Substitutions in a minibinder against a Chloroflexota adenosyltransferase domain protein

The target is an S-adenosyl-L-methionine hydroxide adenosyltransferase C-terminal domain-containing protein from a Chloroflexota bacterium. The site is a patch of strands, loops and short helical segments that mixes acidic and hydrophobic side chains.

Target sequence, which may cover a single domain: MGFPLTDFGEVITSVTTLPLPQPYQAADGSVVGHIIHIDSFGNLITDIKSNDLPQARQAITIEAGEQLIFGLSRTYAEGSGLLALIGSDGYLEIALKEGNASVFLDAQVGDEVRIR

Starting 88-residue minibinder: MSLEEFKRRYRAARRNYVRQFRANAGDPELARRELDAYQEYQQRRLRRAIRRDGDAERWREIFREMTEVSRELERRVEELERRARRRQ

Predicted complex (target, then binder):
């Protein structure tokens, strides 16, 4: 038996979705963005660019999926845990070391990510 | 969000926070900022969940757990701050 799309992928979440809002800076100085893509490893790609971040990158906090992530990583943290980093395309990404961030956070495209 | 799901996510967030705390324990100012951010965030989450549910009594046990953990974390950061002052 082959692998027709109807066996594996015909079920795509039907999308009557509104366009995602663009990132913005809230009155309290926080940056608000959204998950725009979840890759095949479960990493969360946001619409937040490196230029949208506060200059003191070690001091930022990131709120996503009821979790709090402190600072940006240049490498994955020791052991397991959530990380935030700037991906090759210049956007903020959220990953789970040795795991699936989208499953861990129960995250979906369109979910809010807030940087303080 | 159900009470059981809130508990699960809170405990996962607590484990993630403790990992970051250990990594930054040599920097008391950073540890203080991170604890303050963590406590503010968890309090916001709890208030929102109670408001949605409308039955604050159901949330007493997890509120008590969160309060006790917050007090322990506060003591740990205060100790780091005291040690830093003694070195000066």
């Amino acid at each position: 038996m082959g692998f027709p799309l109807t066996d594996f992928g015909e079920v795509i979440t039907s999308v009557t979705t509104l366009p995602l809002p663009q990132p913005y800076q809230a009155a309290d100085g926080s940056v608000v963005g959204h998950i725009i893509h979840i890759d095949s490893f479960g990493n969360l790609i946001t619409d937040i660019k490196s230029n949208d971040l506060p200059q003191a990158r070690q001091a930022i906090t990131i709120e996503a999926g009821e979790q709090l992530i402190f600072g940006l990583s240049r490498t994955y943290a020791e052991g397991s845990g959530l990380l935030a980093l700037i991906g090759s395309d210049g956007y903020l990404e959220i990953a789970l070391k040795e795991g699936n961030a989208s499953v861990f956070l129960d995250a979906q495209v369109g979910d809010e990510v807030r940087i303080r | 969000m159900s009470l059981e799901e809130f508990k699960r996510r809170y405990r996962a967030a607590r484990r993630n926070y403790v990992r970051q705390f250990r990594a930054n324990a040599g920097d008391p100012e950073l540890a203080r900022r991170e604890l303050d951010a963590y406590q503010e965030y968890q309090q916001r989450r709890l208030r929102r969940a109670i408001r949605r549910d409308g039955d604050a009594e159901r949330w007493r046990e997890i509120f008590r757990e969160m309060t006790e953990v917050s007090r322990e974390l506060e003591r740990r950061v205060e100790e780091l701050e005291r040690r830093a002052r003694r070195r000066q």

Two binder helices face the site. The first runs past target Gln67, Leu68 and Phe70, while the second also meets target Glu63 and Glu66. All structures and outcomes here come from prediction, with no affinity measured. Each variant is made from, and compared with, the best design so far, called the working design.

The first variant, p.Tyr38Phe, removes the hydroxyl from a second-helix residue that only grazes target Leu68 and Phe70. It is disfavored by the calculation. The binder has no reliable placement on the target, and the faint original contacts do not explain why. Tyr38 stays.

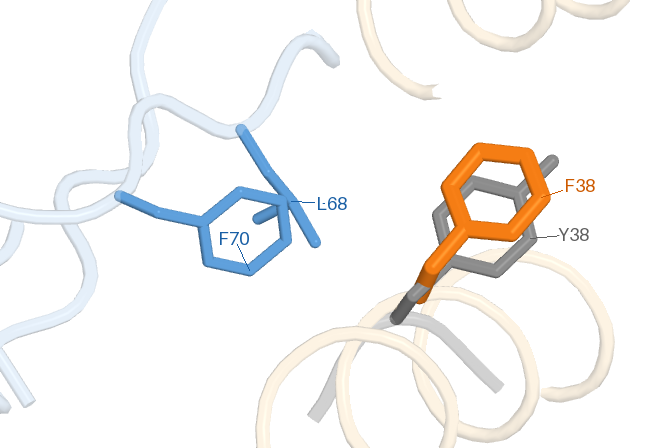
Binder p.Tyr38Phe beside target Leu68 and Phe70, with the old side chain gray, the new one orange and target residues blue. In every panel, a dashed line is a polar contact in that particular model; the text follows the consensus of the predictions, so the two can differ.

In the first helix, p.Ala13Gly removes the methyl group from a residue whose backbone hydrogen-bonds to target Gln67. The modelled interaction gets stronger, and Gly13 enters the working design. Glycine makes the same bond, so the contacts show no cause, although the missing methyl may ease a close approach to the target strand.

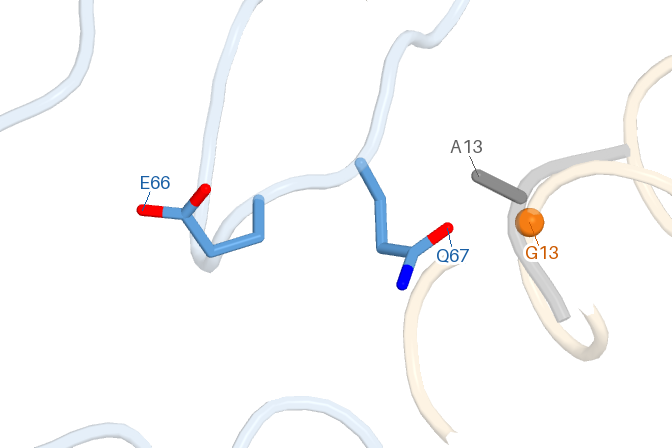
Binder p.Ala13Gly with target Glu66 and Gln67.

The pair p.Tyr17Phe and p.Tyr38Gly alters two binder tyrosines, the first resting against target Phe70 and the second skimming Leu68 and Phe70. The modelled interaction is essentially unchanged, and neither substitution is kept. Phe17 retains the packing and Gly38 remains marginal. In this combination, both the hydroxyl at position 17 and the ring at 38 appear dispensable.

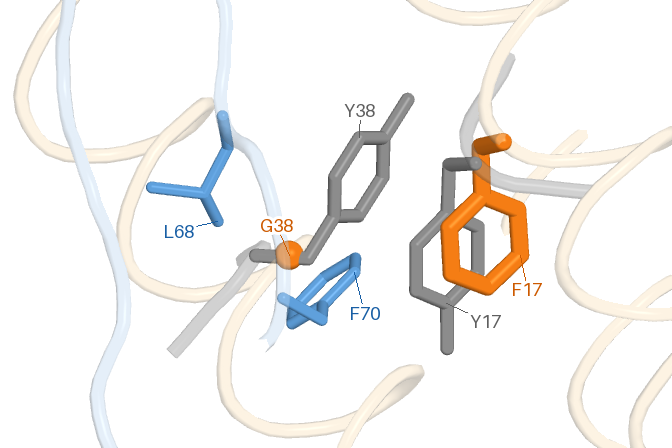
Binder p.Tyr17Phe and p.Tyr38Gly with target Leu68 and Phe70.

The substitution p.Arg45His replaces a second-helix arginine that lies against target Glu66 and forms a salt bridge with it. By the model, this variant is far less likely to bind, and Arg45 is retained. No dependable complex is predicted. Histidine is shorter and mostly uncharged at neutral pH, so it probably cannot sustain the pairing with the carboxylate.

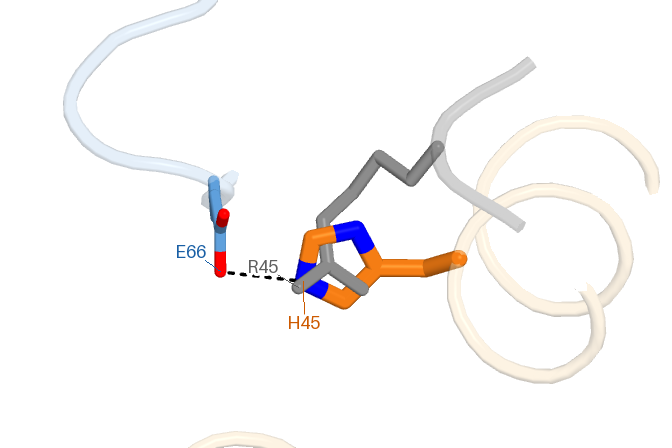
Binder p.Arg45His with target Glu66.

Next, p.Ala12Leu enlarges a first-helix residue touching target Phe104, while p.Tyr38Glu puts an acid at the fringe of target Leu68 and Phe70. The calculation strongly disfavors the pair, which yields no settled pose and is dropped. Leucine may crowd Phe104, or glutamate may suit the hydrophobic neighbors poorly, but the two effects cannot be separated.

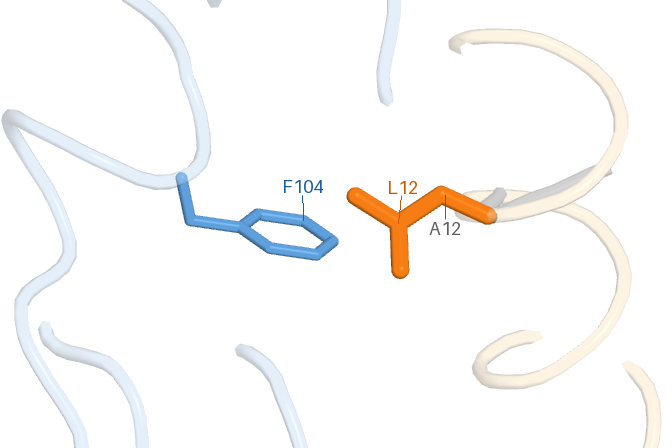
Binder p.Ala12Leu near target Phe104, with the variant laid onto the earlier design's pose.

With p.Leu30Phe, an aromatic ring replaces a second-helix side chain in light contact with target Gln58. The modelled interaction gets much weaker, so Leu30 remains. The binder can no longer be placed with confidence. The rigid ring may not fit here, though so slight an original contact leaves the cause uncertain.

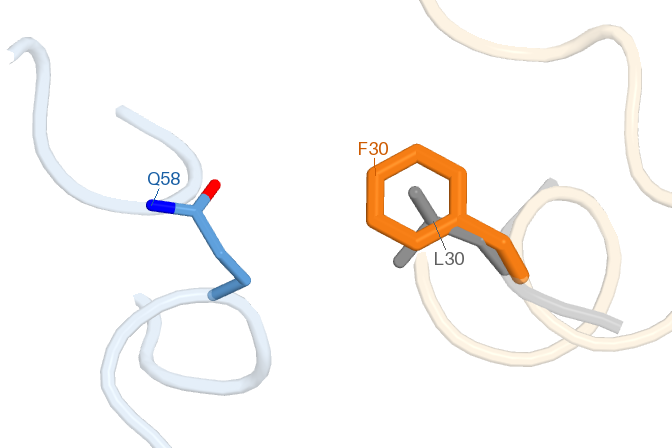
Binder p.Leu30Phe near target Gln58, with the variant superimposed on the earlier design's pose.

The variant p.Tyr41Phe changes a second-helix residue that packs against target Glu63, Glu66, Gln67 and Leu68 and hydrogen-bonds to the Gln67 backbone. It is favored by the calculation and becomes the working design. Phe41 gives up the hydrogen bond but keeps the same packing partners. A plausible reading is that the bond does not repay the cost of removing the hydroxyl from water.

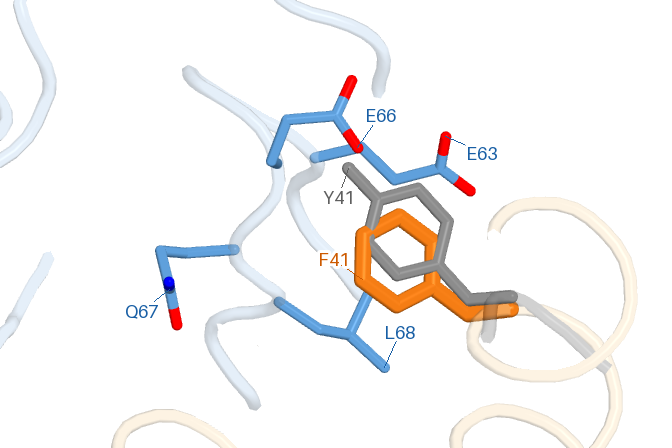
Binder p.Tyr41Phe among target Glu63, Glu66, Gln67 and Leu68.

The substitutions p.Met1His and p.Glu34Val change the binder's N-terminal residue, which touches target Glu66, and a second-helix residue lying against target Phe70. Together they make binding less likely by the model, and both are discarded. Val34 still meets Phe70, but His1 has no persistent contact. Binder Arg9 also loses its packing with target Glu66 and its hydrogen bond to the Gly65 backbone. These losses may contribute, although neither substitution is tested alone.

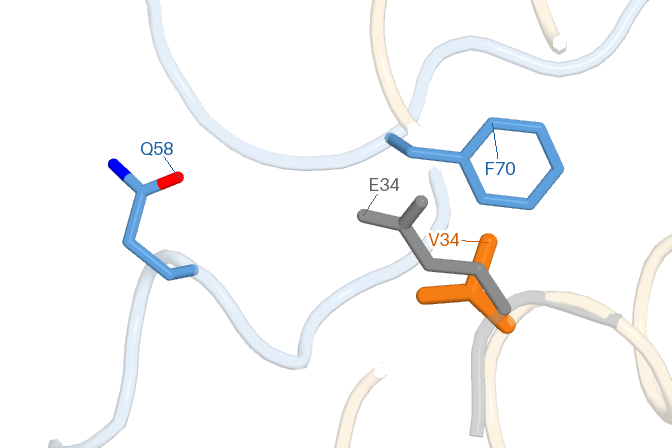
Binder p.Glu34Val with target Gln58 and Phe70.

Another pair, p.Tyr17Phe and p.Phe41Tyr, removes a hydroxyl from the ring against target Phe70 and returns one to the ring among target Glu63, Glu66, Gln67 and Leu68. The modelled interaction gets weaker, leaving the working design as it is. Both rings keep their partners, while binder Gln20 stops packing against Phe70. Given the earlier preference for Phe41, its reversal is the likelier cause, though this variant does not isolate it.

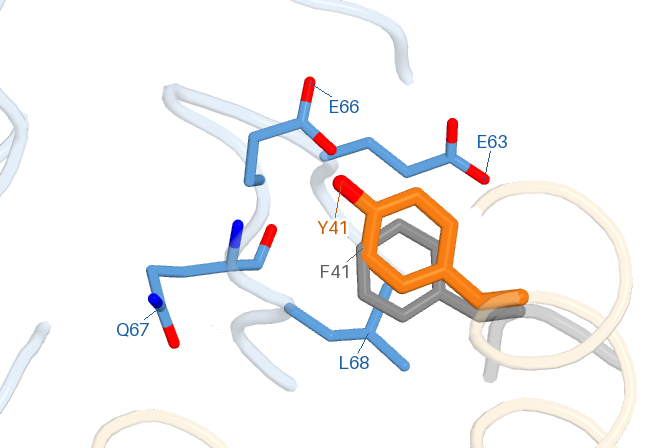
Binder p.Phe41Tyr among target Glu63, Glu66, Gln67 and Leu68.

In the second helix, p.Arg44Asn puts a short, neutral amide in place of an arginine that forms a salt bridge with target Glu63. The calculation disfavors the change, and it is not kept. Asn44 makes no lasting target contact, presumably because it lacks both the reach and the charge.

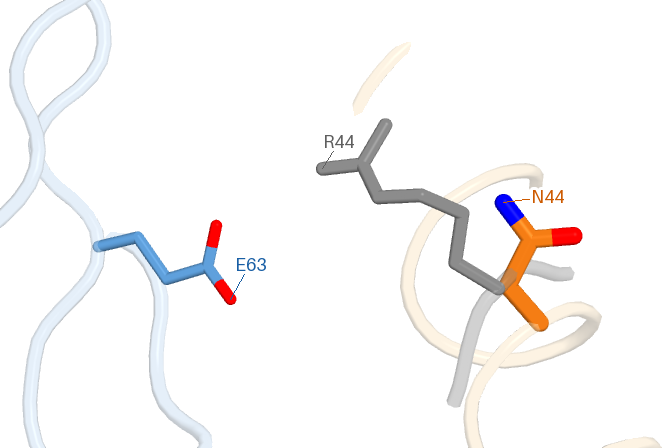
Binder p.Arg44Asn with target Glu63.

At the same position, p.Arg44Tyr exchanges the partner of target Glu63 for a large aromatic residue. This variant is also less likely to bind, by the model, and Arg44 stays. Tyrosine finds no stable partner either, which suggests that bulk cannot stand in for a flexible, positively charged side chain.

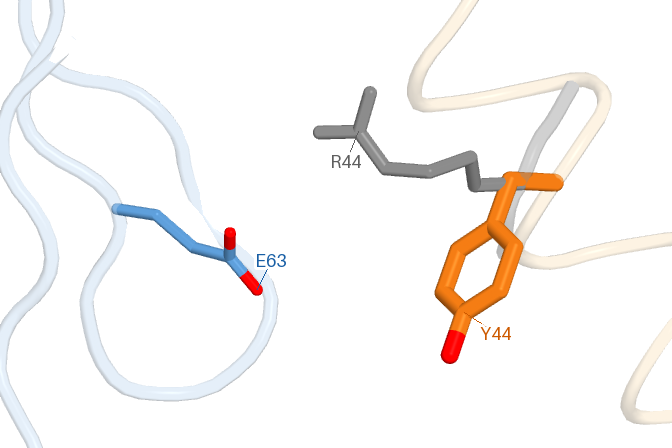
Binder p.Arg44Tyr with target Glu63.

The substitution p.Glu34Tyr replaces the binder glutamate that rests against target Phe70. The modelled interaction gets much stronger, and Tyr34 joins the working design. It keeps the Phe70 contact and adds a hydrogen bond to the backbone of target Gln58. Elsewhere, binder Tyr17 gains a hydrogen bond to target Gln67 and packing with Leu68, and binder Gln20 bonds to the Leu68 backbone, while binder Arg9 loses its bond to target Gly65. The ring probably suits Phe70 better than a carboxylate does, while also carrying a hydroxyl within reach of the target backbone.

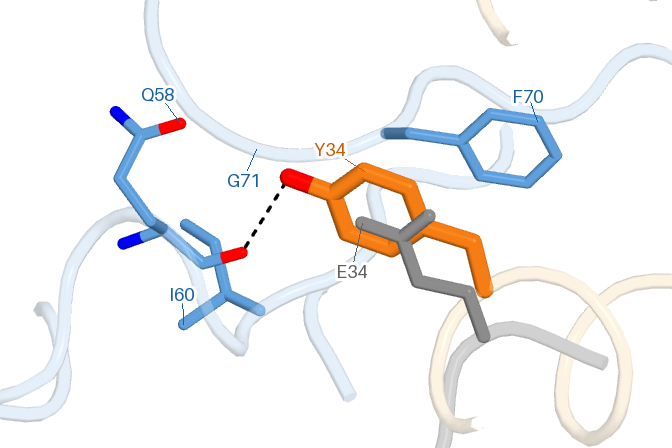
Binder p.Glu34Tyr with target Gln58, Ile60, Phe70 and Gly71.

The pair p.Gln20Ala and p.Arg33His spans both helices. Binder Gln20 hydrogen-bonds to the backbone of target Leu68 and Phe70 and packs against Ile69 and Phe70, while binder Arg33 touches target Ala59 and bonds to its backbone. The calculation favors the variant, and both substitutions are carried forward. Ala20 keeps only the Phe70 packing, whereas His33 preserves the Ala59 contacts. Binder Gly13 regains its backbone bond to target Gln67, but binder Arg9 loses a salt bridge with target Asp106, and binder Asn16 loses its packing and hydrogen bond with target Leu82. These changes, mostly losses, do not explain the result, and neither substitution can be credited alone.

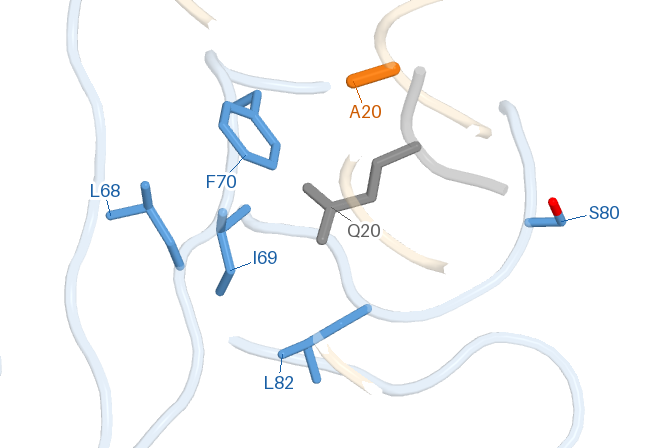
Binder p.Gln20Ala with target Leu68, Ile69, Phe70, Ser80 and Leu82.

With p.Ala37Tyr, a large ring replaces a second-helix methyl group that just brushes target Thr61 and Leu68. Binding becomes less likely by the model, so Ala37 is retained. Tyr37 nevertheless packs against target Thr61, Glu63, Leu68 and Arg116 and hydrogen-bonds to Glu63 and Arg116. Binder Leu30 shifts from target Gln58 to Ala59, and binder Tyr34 adds contact with Ala59 and a bond to the target Gly71 backbone. The ring may push the helix out of a better position, at a cost the added contacts do not cover.

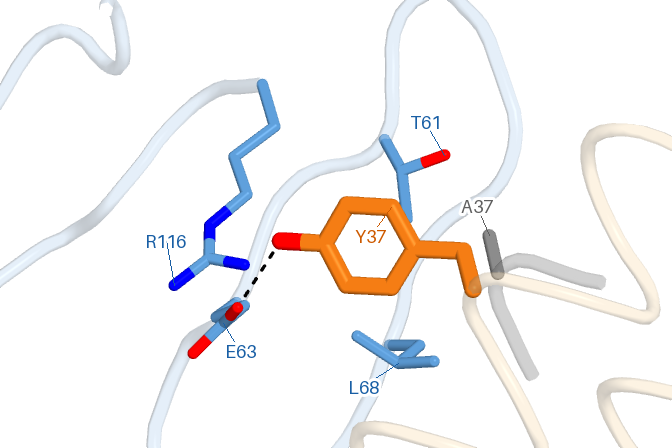
Binder p.Ala37Tyr with target Thr61, Glu63, Leu68 and Arg116.

Farther along that helix, p.Arg48Phe replaces an arginine that scarcely reaches target Glu66. The calculation shows no clear preference, and the working design keeps Arg48. Phe48 has no consistent target contact, as would be expected for a position at the edge of the interface.

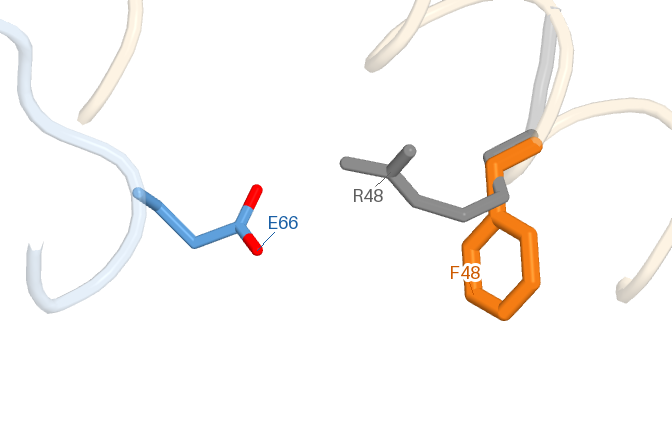
Binder p.Arg48Phe with target Glu66.

The variant p.Tyr34Lys puts a flexible cation in place of the tyrosine that lies against target Phe70 and bonds to the Gln58 backbone. It is strongly disfavored by the calculation, and Tyr34 stays. Lys34 still touches Phe70 but lacks the hydrogen bond. Glutamate and valine touch Phe70 too, so the advantage of tyrosine probably lies in its ring, its backbone bond or both.

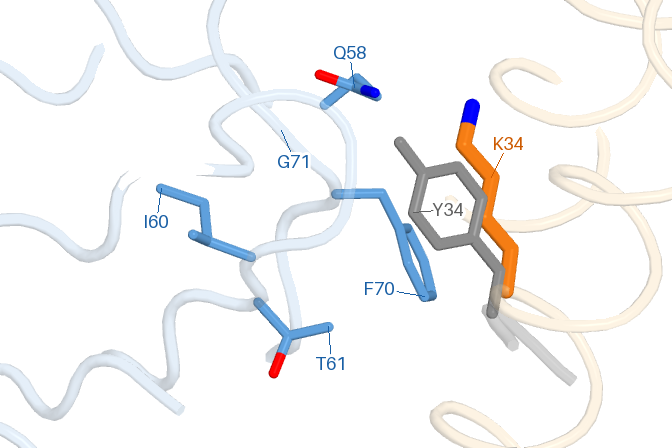
Binder p.Tyr34Lys with target Gln58, Ile60, Thr61, Phe70 and Gly71.

The substitution p.Phe41Leu exchanges the ring among target Glu63, Glu66, Gln67 and Leu68 for a smaller, branched side chain. The modelled interaction weakens, and Phe41 is kept. Leu41 holds the other partners but loses Glu66, as do binder Met1 and Arg9. Binder Tyr38 also leaves target Phe70, while binder Leu30 and Tyr34 gain contacts with target Ala59 and Thr61, respectively. Leucine may be too small to keep the Glu66 end of the interface seated.

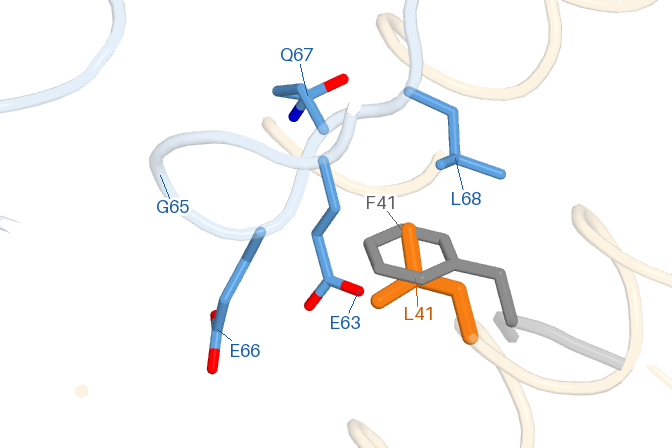
Binder p.Phe41Leu with target Glu63, Gly65, Glu66, Gln67 and Leu68.

The best design overall carries p.Ala13Gly, p.Gln20Ala, p.Arg33His, p.Glu34Tyr and p.Tyr41Phe. By the model it is far more likely to bind than the starting design, and its interface is predicted with confidence.

Final sequence: MSLEEFKRRYRAGRRNYVRAFRANAGDPELARHYLDAYQEFQQRRLRRAIRRDGDAERWREIFREMTEVSRELERRVEELERRARRRQ

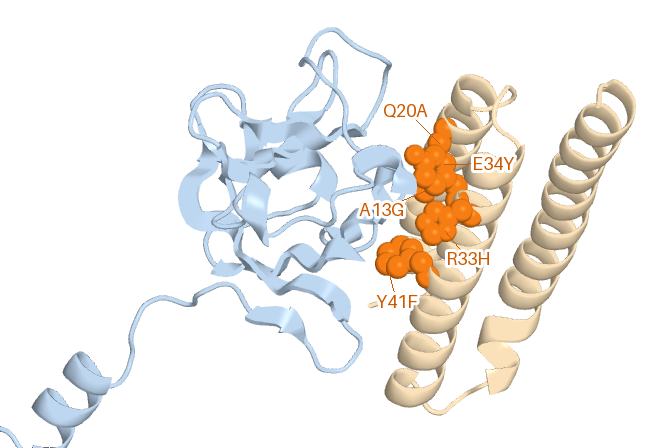
The whole final complex, with the target pale blue, the binder pale orange and side chains that differ from the start as orange spheres.

Against this target, the predictions favor a binder whose second helix combines aromatic packing with positive charge. They prefer tyrosine at binder position 34, spanning target Phe70 and the Gln58 backbone, and phenylalanine over tyrosine or leucine at position 41, beside target Glu66 and Leu68. Arginines at binder positions 44 and 45 are favored as partners for target Glu63 and Glu66, whereas the charge at 48 appears to matter little. On the first helix, glycine is preferred to alanine at position 13, and binder Tyr17 and Ala20 lie against target Phe70, although Ala20 is supported only together with binder His33.

The predictions argue against replacing either salt-bridging arginine with a neutral residue, placing a charge at binder position 34, or adding aromatic bulk at 30 or 37. Phenylalanine at 38 and the combination of Leu12 with Glu38 are also disfavored. Overall, they favor side chains that fit the available space and complement the target's acids, even where a larger residue would make more contacts.